We start with a nanobody of 126 residues and its target, the bacterial mRNA interferase HigB. Every structure and binding outcome we look at is a computational estimate, and none has been measured.

Here is the target: MHIISQKKLRDFWTIQPKAELDLRKWYAFVRRCHWRNSADIKAVFATASFFRGNRVVFNIGGNNFRLVVKMVYQSFRVYVRFVGTHAEYDRIDAETI

Here is the starting nanobody: QVQLQESGGGLVQAGGSLRLSCAASGGTSSILTMAWFRQAPGKAREFAAGIITSDGRTDYEDSVKGRFTISRDNAKNTMYLQMNSLKPEDTAVYYCAALRMPFRGLGIREEFVDYWGKGTQVTVSS

Predicted structure:
């Protein structure tokens, strides 16, 4: 998958260093994936949540962090929409952010 | 810091059974996947079985399917590996592994393991 962008991940782990290792693992793994649908994601991420508009929410670093992406399966693109703490995620709408 | 301690390894005859345990302590709420890896003599360390801590979904390497059963006691933070119909080729050091990422299936890779146990030897004699 082509991930847009690592900068959003890096900006977050600069202020939240506890997320760096797990976000780097997520990035490294997903870059090598060729996801065509949500079933391909469920096959390798047990706790991924799926919303309208090809939105996917990943758990990062146990229950501490949430990563929201928008999938464009046709072009193998992953758009980073949000990364934050569990508490910060509770204040956003995953479908629209 | 998460610490993992294996127990239950030993010597067993082919066709026999053995139950491994892995007790997790420390910040265990951050663990989303637990797994068993094994390293046979002269081989790379390989995935054997995995379990998701939130819902108990399991994954197995093909050579152990139907013979090994992974389980977890949430109250004790303890993972088990029931090994039945053991073969000499099951001889290995078995490692408990914990992941902070909810990887399953092909996502359970050695490079993504956050915490390792010291390993326990399993020897299956013919």
């Amino acid at each position: 998958m082509h991930i847009i962008s690592q900068k959003k991940l890096r900006d977050f782990w600069t202020i939240q260093p506890k997320a760096e290792l797990d976000l780097r693992k997520w990035y490294a793994f997903v870059r090598r994936c060729h996801w065509r649908n949500s079933a391909d994601i469920k096959a390798v991420f047990a706790t991924a949540s799926f919303f309208r508009g090809n939105r996917v929410v990943f758990n990062i670093g146990g229950n501490n962090f949430r990563l929201v992406v928008k999938m464009v399966y046709q072009s193998f693109r992953v758009y980073v929409r949000f990364v934050g703490t569990h508490a910060e995620y509770d204040r956003i709408d995953a479908e629209t952010i | 810091q998460v610490q993992l301690q294996e127990s239950g390894g030993g010597l067993v005859q082919a066709g026999g059974s053995l139950r491994l345990s892995c007790a997790a302590s420390g910040g265990t709420s951050s663990i989303l996947t637990m797994a068993w890896f094994r390293q046979a003599p002269g081989k790379a360390r390989e995935f054997a079985a995995g379990i998701i801590t939130s819902d108990g979904r399991t994954d197995y390497e093909d050579s152990v399917k139907g013979r090994f059963t992974i389980s977890r006691d949430n109250a004790k933070n303890t993972m088990y590996l029931q090994m039945n119909s053991l073969k000499p080729e099951d001889t290995a050091v078995y490692y408990c592994a914990a992941l902070r990422m909810p990887f399953r299936g092909l996502g359970i890779r050695e490079e993504f393991v956050d915490y390792w146990g010291k390993g326990t030897q399993v020897t299956v004699s013919s």

We number residues straight along each chain, without an antibody numbering scheme. The nanobody sits on HigB mainly through CDR3. Its Arg100 and Asp114 form salt bridges with Asp22 and Lys25 on a target helix, while Met101, Phe103, Arg109 and Phe112 lie against a patch that includes the target's Trp26, Phe29 and Phe45. Binder residues Pro102 and Arg104 make backbone hydrogen bonds with target Ala46 and Val44. From CDR2, Ile52 and Arg57 also reach Ala46, and from CDR1, Leu32 rests on target Gly62.

Each mutant is built from the best design so far, the incumbent, and compared with it. All edits are to the nanobody.

## Mutant 1

We begin in CDR3 with Pro102Val + Phe103Met. The proline hydrogen-bonds through its backbone to target Ala46 and leans on Thr47, and the phenylalanine lies against target Phe29 and Phe45.

We would expect this mutant to bind more weakly than the incumbent. It has no reliable modelled pose, so we cannot read its contacts. Trading two rings for a branched residue and a flexible one may unsettle the loop.

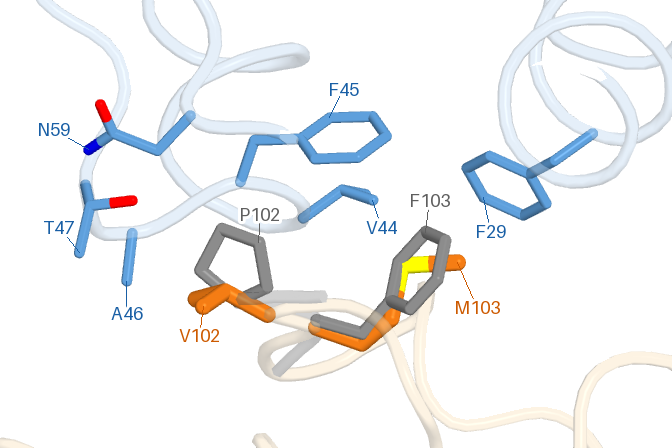
Pro102Val + Phe103Met near target Phe29, Phe45, Ala46 and Thr47, with old side chains in gray, new ones in orange and target residues in blue. Only one of the repeated predictions is pictured each time, with dashes for its possible hydrogen bonds; the text counts only contacts that most of the models share.

## Mutant 2

Leu32Asn + Pro102Ala + Phe103Leu revisits those two positions and also changes the CDR1 leucine that rests on target Gly62.

The prediction is a stronger hit, and this becomes the incumbent. Ala102 keeps the backbone bond to Ala46, Leu103 nestles against target Val44 and Phe45, and Asn32 only grazes Gly62 and Asn63. Elsewhere, binder Glu111 gains a salt bridge with target Arg32, Arg100 loses its backbone bond to Gly62, and Met101 leaves Asp22 and Ile60. Smaller side chains may let CDR3 settle differently, though no single edit can take the credit.

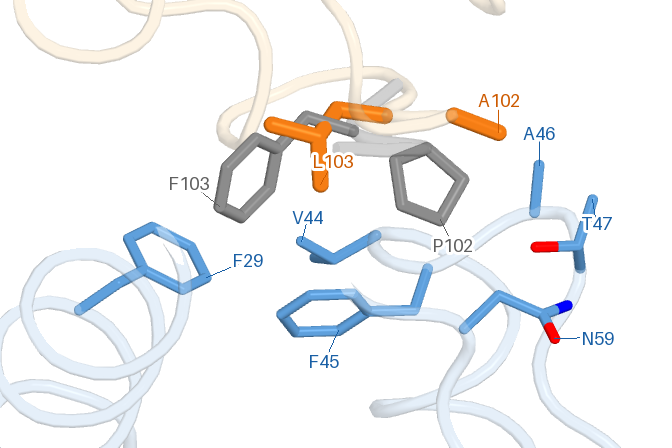
Pro102Ala + Phe103Leu beside target Phe29, Val44, Phe45, Ala46 and Thr47.

## Mutant 3

Now take Arg100Tyr + Gly107Val, both in CDR3. The arginine pairs with target Asp22, and the glycine just brushes target Phe29 and Val44.

This mutant is predicted to bind far worse, and no clear placement emerges. Tyrosine cannot supply the positive charge that suits Asp22, and valine may restrict a loop that needs glycine's freedom.

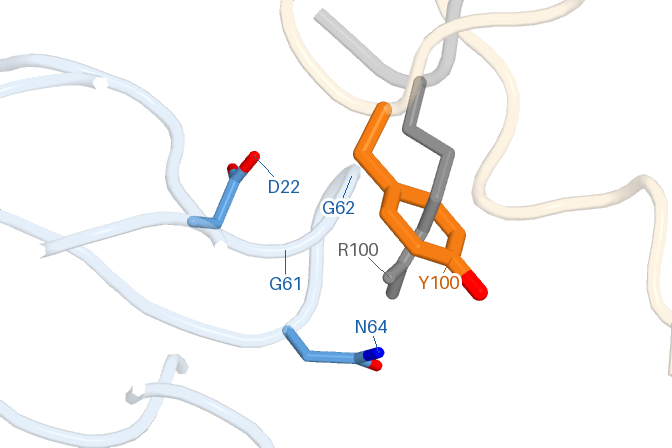
Arg100Tyr with target Asp22, Gly61, Gly62 and Asn64.

## Mutant 4

Ala102Met + Leu106Trp enlarges two CDR3 residues. The alanine makes the backbone bond to target Ala46, and the leucine has only a glancing contact with target Phe29.

We would expect much weaker binding than the incumbent's. The pose is uncertain, but a backbone bond needs the two chains to come close, and extra bulk could hold them apart.

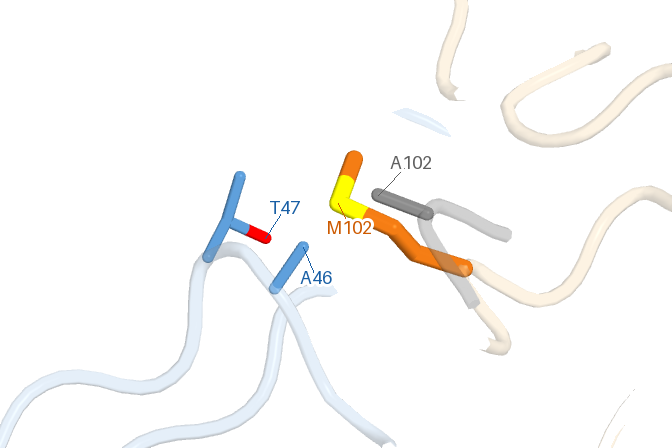
Ala102Met next to target Ala46 and Thr47.

## Mutant 5

With Ala102Val + Phe112Tyr, we change the same alanine and the CDR3 ring that lies against target Lys25 and Phe29.

It comes out as a far weaker predicted hit, without a dependable pose. These look like modest edits, but valine branches right beside the bonded backbone, and tyrosine brings a hydroxyl to a largely nonpolar contact. Either could be responsible.

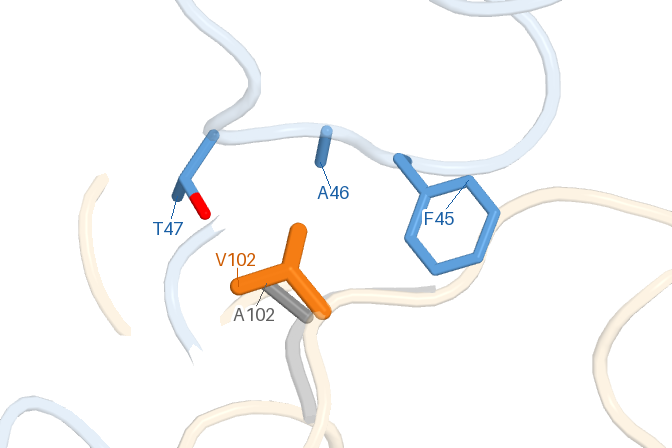
Ala102Val near target Phe45, Ala46 and Thr47, with the mutant laid onto the earlier design's pose.

## Mutant 6

Asn32Ser + Gly107Met alters two light contacts. The CDR1 asparagine skims target Gly62 and Asn63, and the CDR3 glycine skims Phe29 and Val44.

The mutant is predicted to bind worse, and its position on HigB is unresolved. Such faint contacts hardly explain the loss, although Gly107 may matter for loop shape.

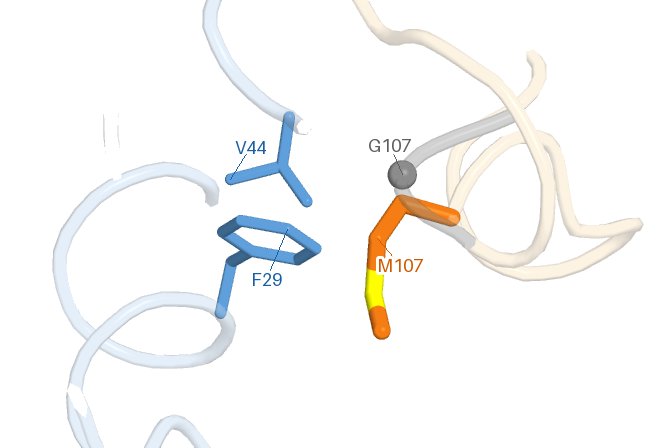
Gly107Met beside target Phe29 and Val44.

## Mutant 7

Next is Ile52Phe + Arg109Leu. The CDR2 isoleucine sits against target Ala46, while the CDR3 arginine is close to another positive charge, target Arg32.

We would expect this one to bind less tightly, and we get no trustworthy pose. Removing a charge repulsion ought to help, so perhaps the ring crowds Ala46 or leucine fits poorly. We cannot separate the two.

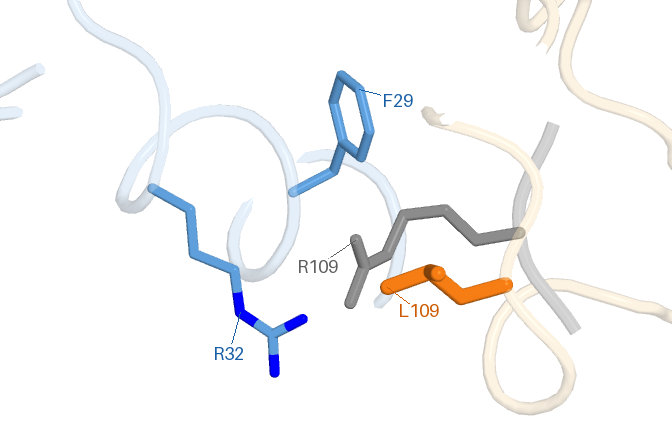
Arg109Leu with target Phe29 and Arg32.

## Mutant 8

Arg100Ile + Ala102Ile puts isoleucine in place of both the partner of target Asp22 and the residue bonded to target Ala46.

The prediction is a much weaker hit, with no settled binding mode. Isoleucine cannot form the salt bridge, and its branch may crowd the backbone pairing at 102.

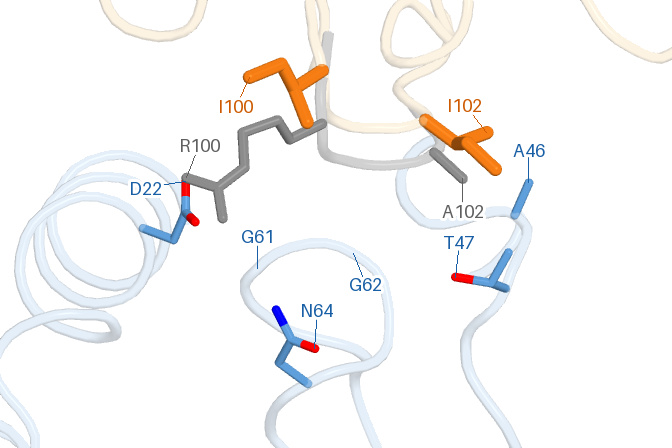
Arg100Ile + Ala102Ile near target Asp22, Ala46, Thr47 and Gly61.

## Mutant 9

In Ala102Thr + Gly107His, polar side chains replace the alanine at target Ala46 and the glycine near target Phe29 and Val44.

Computed binding is far worse, and the complex cannot be modelled with confidence. Polar replacements fare no better than greasy ones at these positions, which suggests that the problem is size or loop shape.

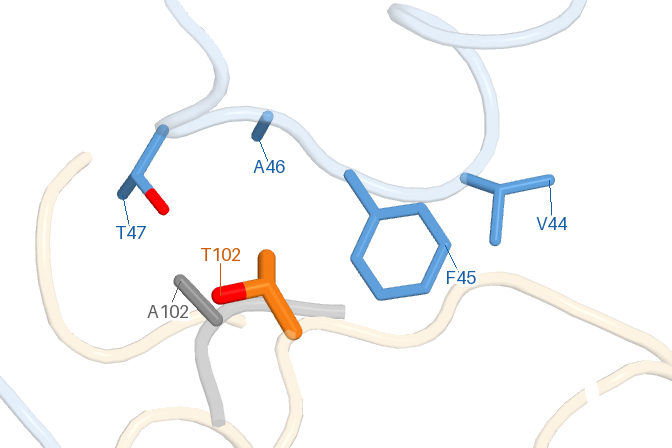
Ala102Thr alongside target Val44, Phe45, Ala46 and Thr47.

## Mutant 10

Here we have Arg100Gln + Arg104Val + Gly107Ile. Along with the salt bridge to target Asp22 and the loop glycine, this involves CDR3's Arg104, which bonds to the backbone of target Val44 and lies over Ala46.

We would expect a large drop in binding, and the pose is left in doubt. Glutamine can hydrogen-bond but has no charge to offer Asp22, and two branched residues may also distort the loop.

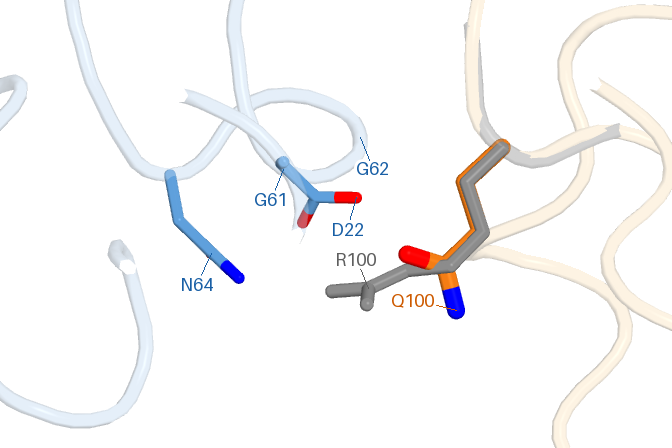
Arg100Gln near target Asp22, Gly61, Gly62 and Asn64, with the mutant laid onto the earlier design's pose.

## Mutant 11

Glu111Asp + Phe112His moves us along CDR3. The glutamate pairs with target Arg32, and the phenylalanine covers target Lys25 and Phe29.

This is predicted to be a far weaker hit, with no firm placement. Aspartate keeps the charge but shortens its reach. Histidine, smaller and more polar than phenylalanine, may be a poor partner for Phe29 and the lysine's carbon chain.

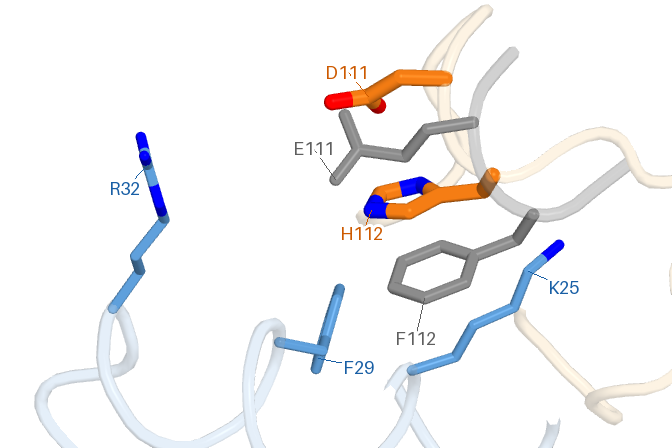
Glu111Asp + Phe112His facing target Lys25, Phe29 and Arg32.

## Mutant 12

Leu106Ile + Phe112Leu + Asp114Glu keeps each residue's broad character. Leu106 grazes target Phe29, Phe112 lies on Lys25 and Phe29, and Asp114 pairs with Lys25 while sitting near the like-charged target Asp22.

The mutant is expected to bind much worse, and it lacks a convincing pose. Shape may matter as much as chemistry, since leucine has no flat aromatic face and glutamate carries its charge farther out.

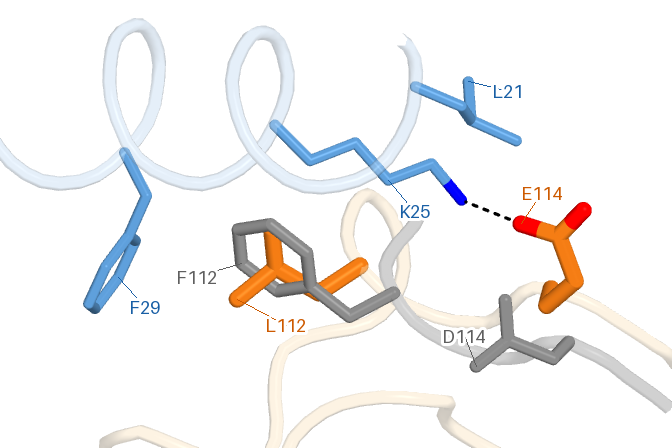
Phe112Leu + Asp114Glu by target Leu21, Lys25 and Phe29.

## Mutant 13

Consider Met101Ile + Arg109Asn. In the incumbent, this CDR3 methionine rests on target Lys25, and the arginine is still close to target Arg32.

We would expect far weaker binding, and again there are no contacts we can trust. Removing the repulsion does not rescue this pair. Both replacements are shorter and may fail to reach useful partners.

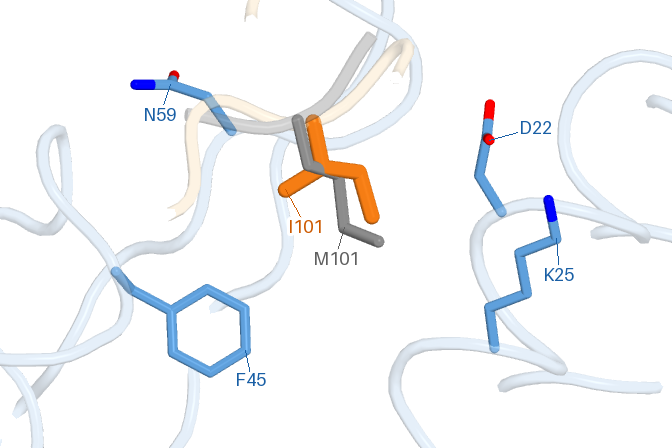
Met101Ile among target Asp22, Lys25, Phe45 and Asn59.

## Mutant 14

Arg100Asn + Ala102Arg takes the arginine away from target Asp22 and puts one at the position bonded to target Ala46.

The result is a much weaker predicted hit whose pose is unclear. Net charge is unchanged, so where the charge sits may be what counts, or arginine may simply be too large at 102.

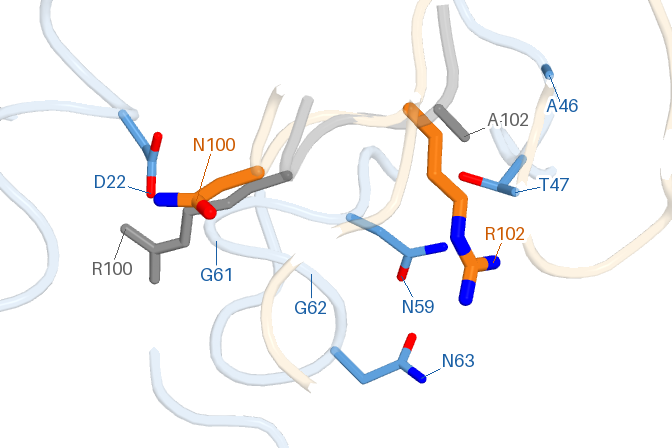
Arg100Asn + Ala102Arg near target Asp22, Ala46, Thr47 and Gly61.

## Mutant 15

Ala102Trp + Gly105Thr + Gly107Ala enlarges three small CDR3 residues. Ala102 bonds to target Ala46, Gly105 has no consistent target contact, and Gly107 lightly meets Phe29 and Val44.

It is predicted to bind far worse, with no well-defined complex. Tryptophan may not fit, and the glycines may allow backbone angles that other residues resist.

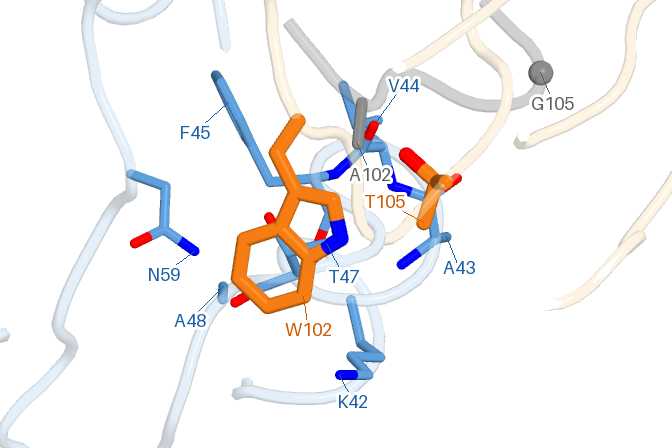
Ala102Trp + Gly105Thr near target Ala43, Val44, Phe45 and Thr47, with the mutant laid onto the earlier design's pose.

## Mutant 16

Arg104Val + Phe112Trp changes the arginine that runs along target Val44 and Ala46, together with the ring on target Lys25 and Phe29.

We would expect a looser binder than the incumbent, and its placement is uncertain. Valine could in principle keep the backbone bond, but it offers less side chain to lay over Ala46. Tryptophan may be too broad for the space at 112.

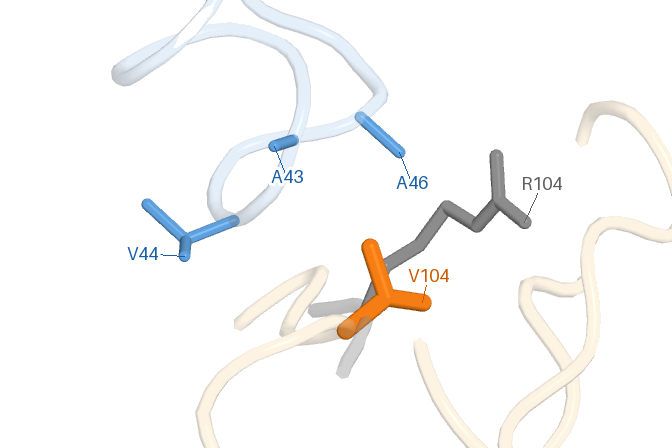
Arg104Val beside target Ala43, Val44 and Ala46.

## Mutant 17

Met101Phe + Arg109Gln returns to the methionine on target Lys25 and the arginine near target Arg32.

The prediction is a far stronger hit, which becomes the incumbent. Phe101 presses against target Asp22, Phe45 and Ile60, and Gln109 hydrogen-bonds to Arg32. The ring plausibly fills a mostly hydrophobic recess that methionine had left and isoleucine might not reach, while glutamine turns a repulsion into a favorable contact. We cannot divide the gain between them.

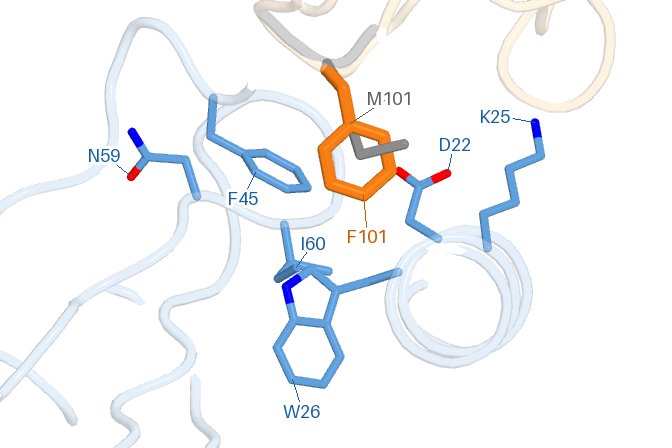
Met101Phe among target Asp22, Lys25, Trp26, Phe45 and Ile60.

## Mutant 18

Gln109Ile + Glu111Ala replaces two CDR3 partners of target Arg32, the glutamine with its hydrogen bond and the glutamate with its salt bridge.

This mutant is predicted to bind better, and we carry it forward. Ile109 now lies against target Phe29, while Ala111 only brushes Lys25. Covering an aromatic surface may be worth more than those polar contacts, which have to compete with water. Leucine at 109 was part of a mutant predicted to be weaker, but with a different accompanying edit and without Phe101, so we cannot rank the two side chains.

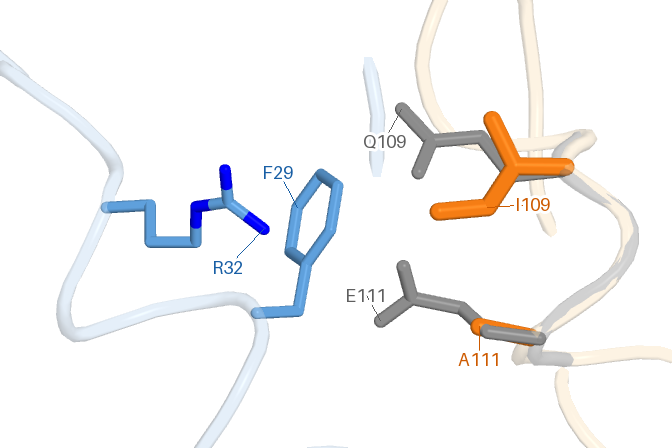
Gln109Ile + Glu111Ala with target Phe29 and Arg32.

## What HigB wants from a binder

Mutant 18 is the best design overall. It has a confidently modelled interface and is predicted to bind far better than the start, from which it differs by Leu32Asn + Met101Phe + Pro102Ala + Phe103Leu + Arg109Ile + Glu111Ala.

Here is its sequence: QVQLQESGGGLVQAGGSLRLSCAASGGTSSINTMAWFRQAPGKAREFAAGIITSDGRTDYEDSVKGRFTISRDNAKNTMYLQMNSLKPEDTAVYYCAALRFALRGLGIIEAFVDYWGKGTQVTVSS

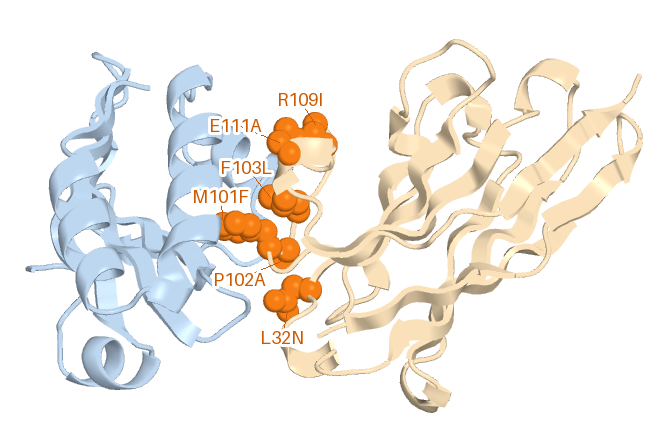
The whole final complex, with the target in pale blue, the binder in pale orange and the side chains that differ from the start as orange spheres.

The predictions favor a CDR3 that covers the target's hydrophobic patch. That means phenylalanine at binder position 101 against target Phe45 and Ile60, leucine at 103 against Val44 and Phe45, and Ile109 and Phe112 against Phe29. Beside these, a small alanine at 102 and the arginine at 104 pair with the target backbone at Ala46 and Val44, supported at Ala46 by Ile52 and Arg57 of CDR2. The favored designs also keep Arg100 on target Asp22 and Asp114 on target Lys25. Near target Arg32, they favor an uncharged residue at 109, and the salt bridge from 111 appears dispensable.

As for what to avoid, every mutant that enlarged Ala102 or replaced Arg100, Arg104, Gly107 or Phe112 is predicted to bind worse. Those edits always came with others, so treat each as a caution. The predictions favor keeping the loop's small residues, backbone bonds and charge pairs with Asp22 and Lys25, and fitting hydrophobic side chains around them.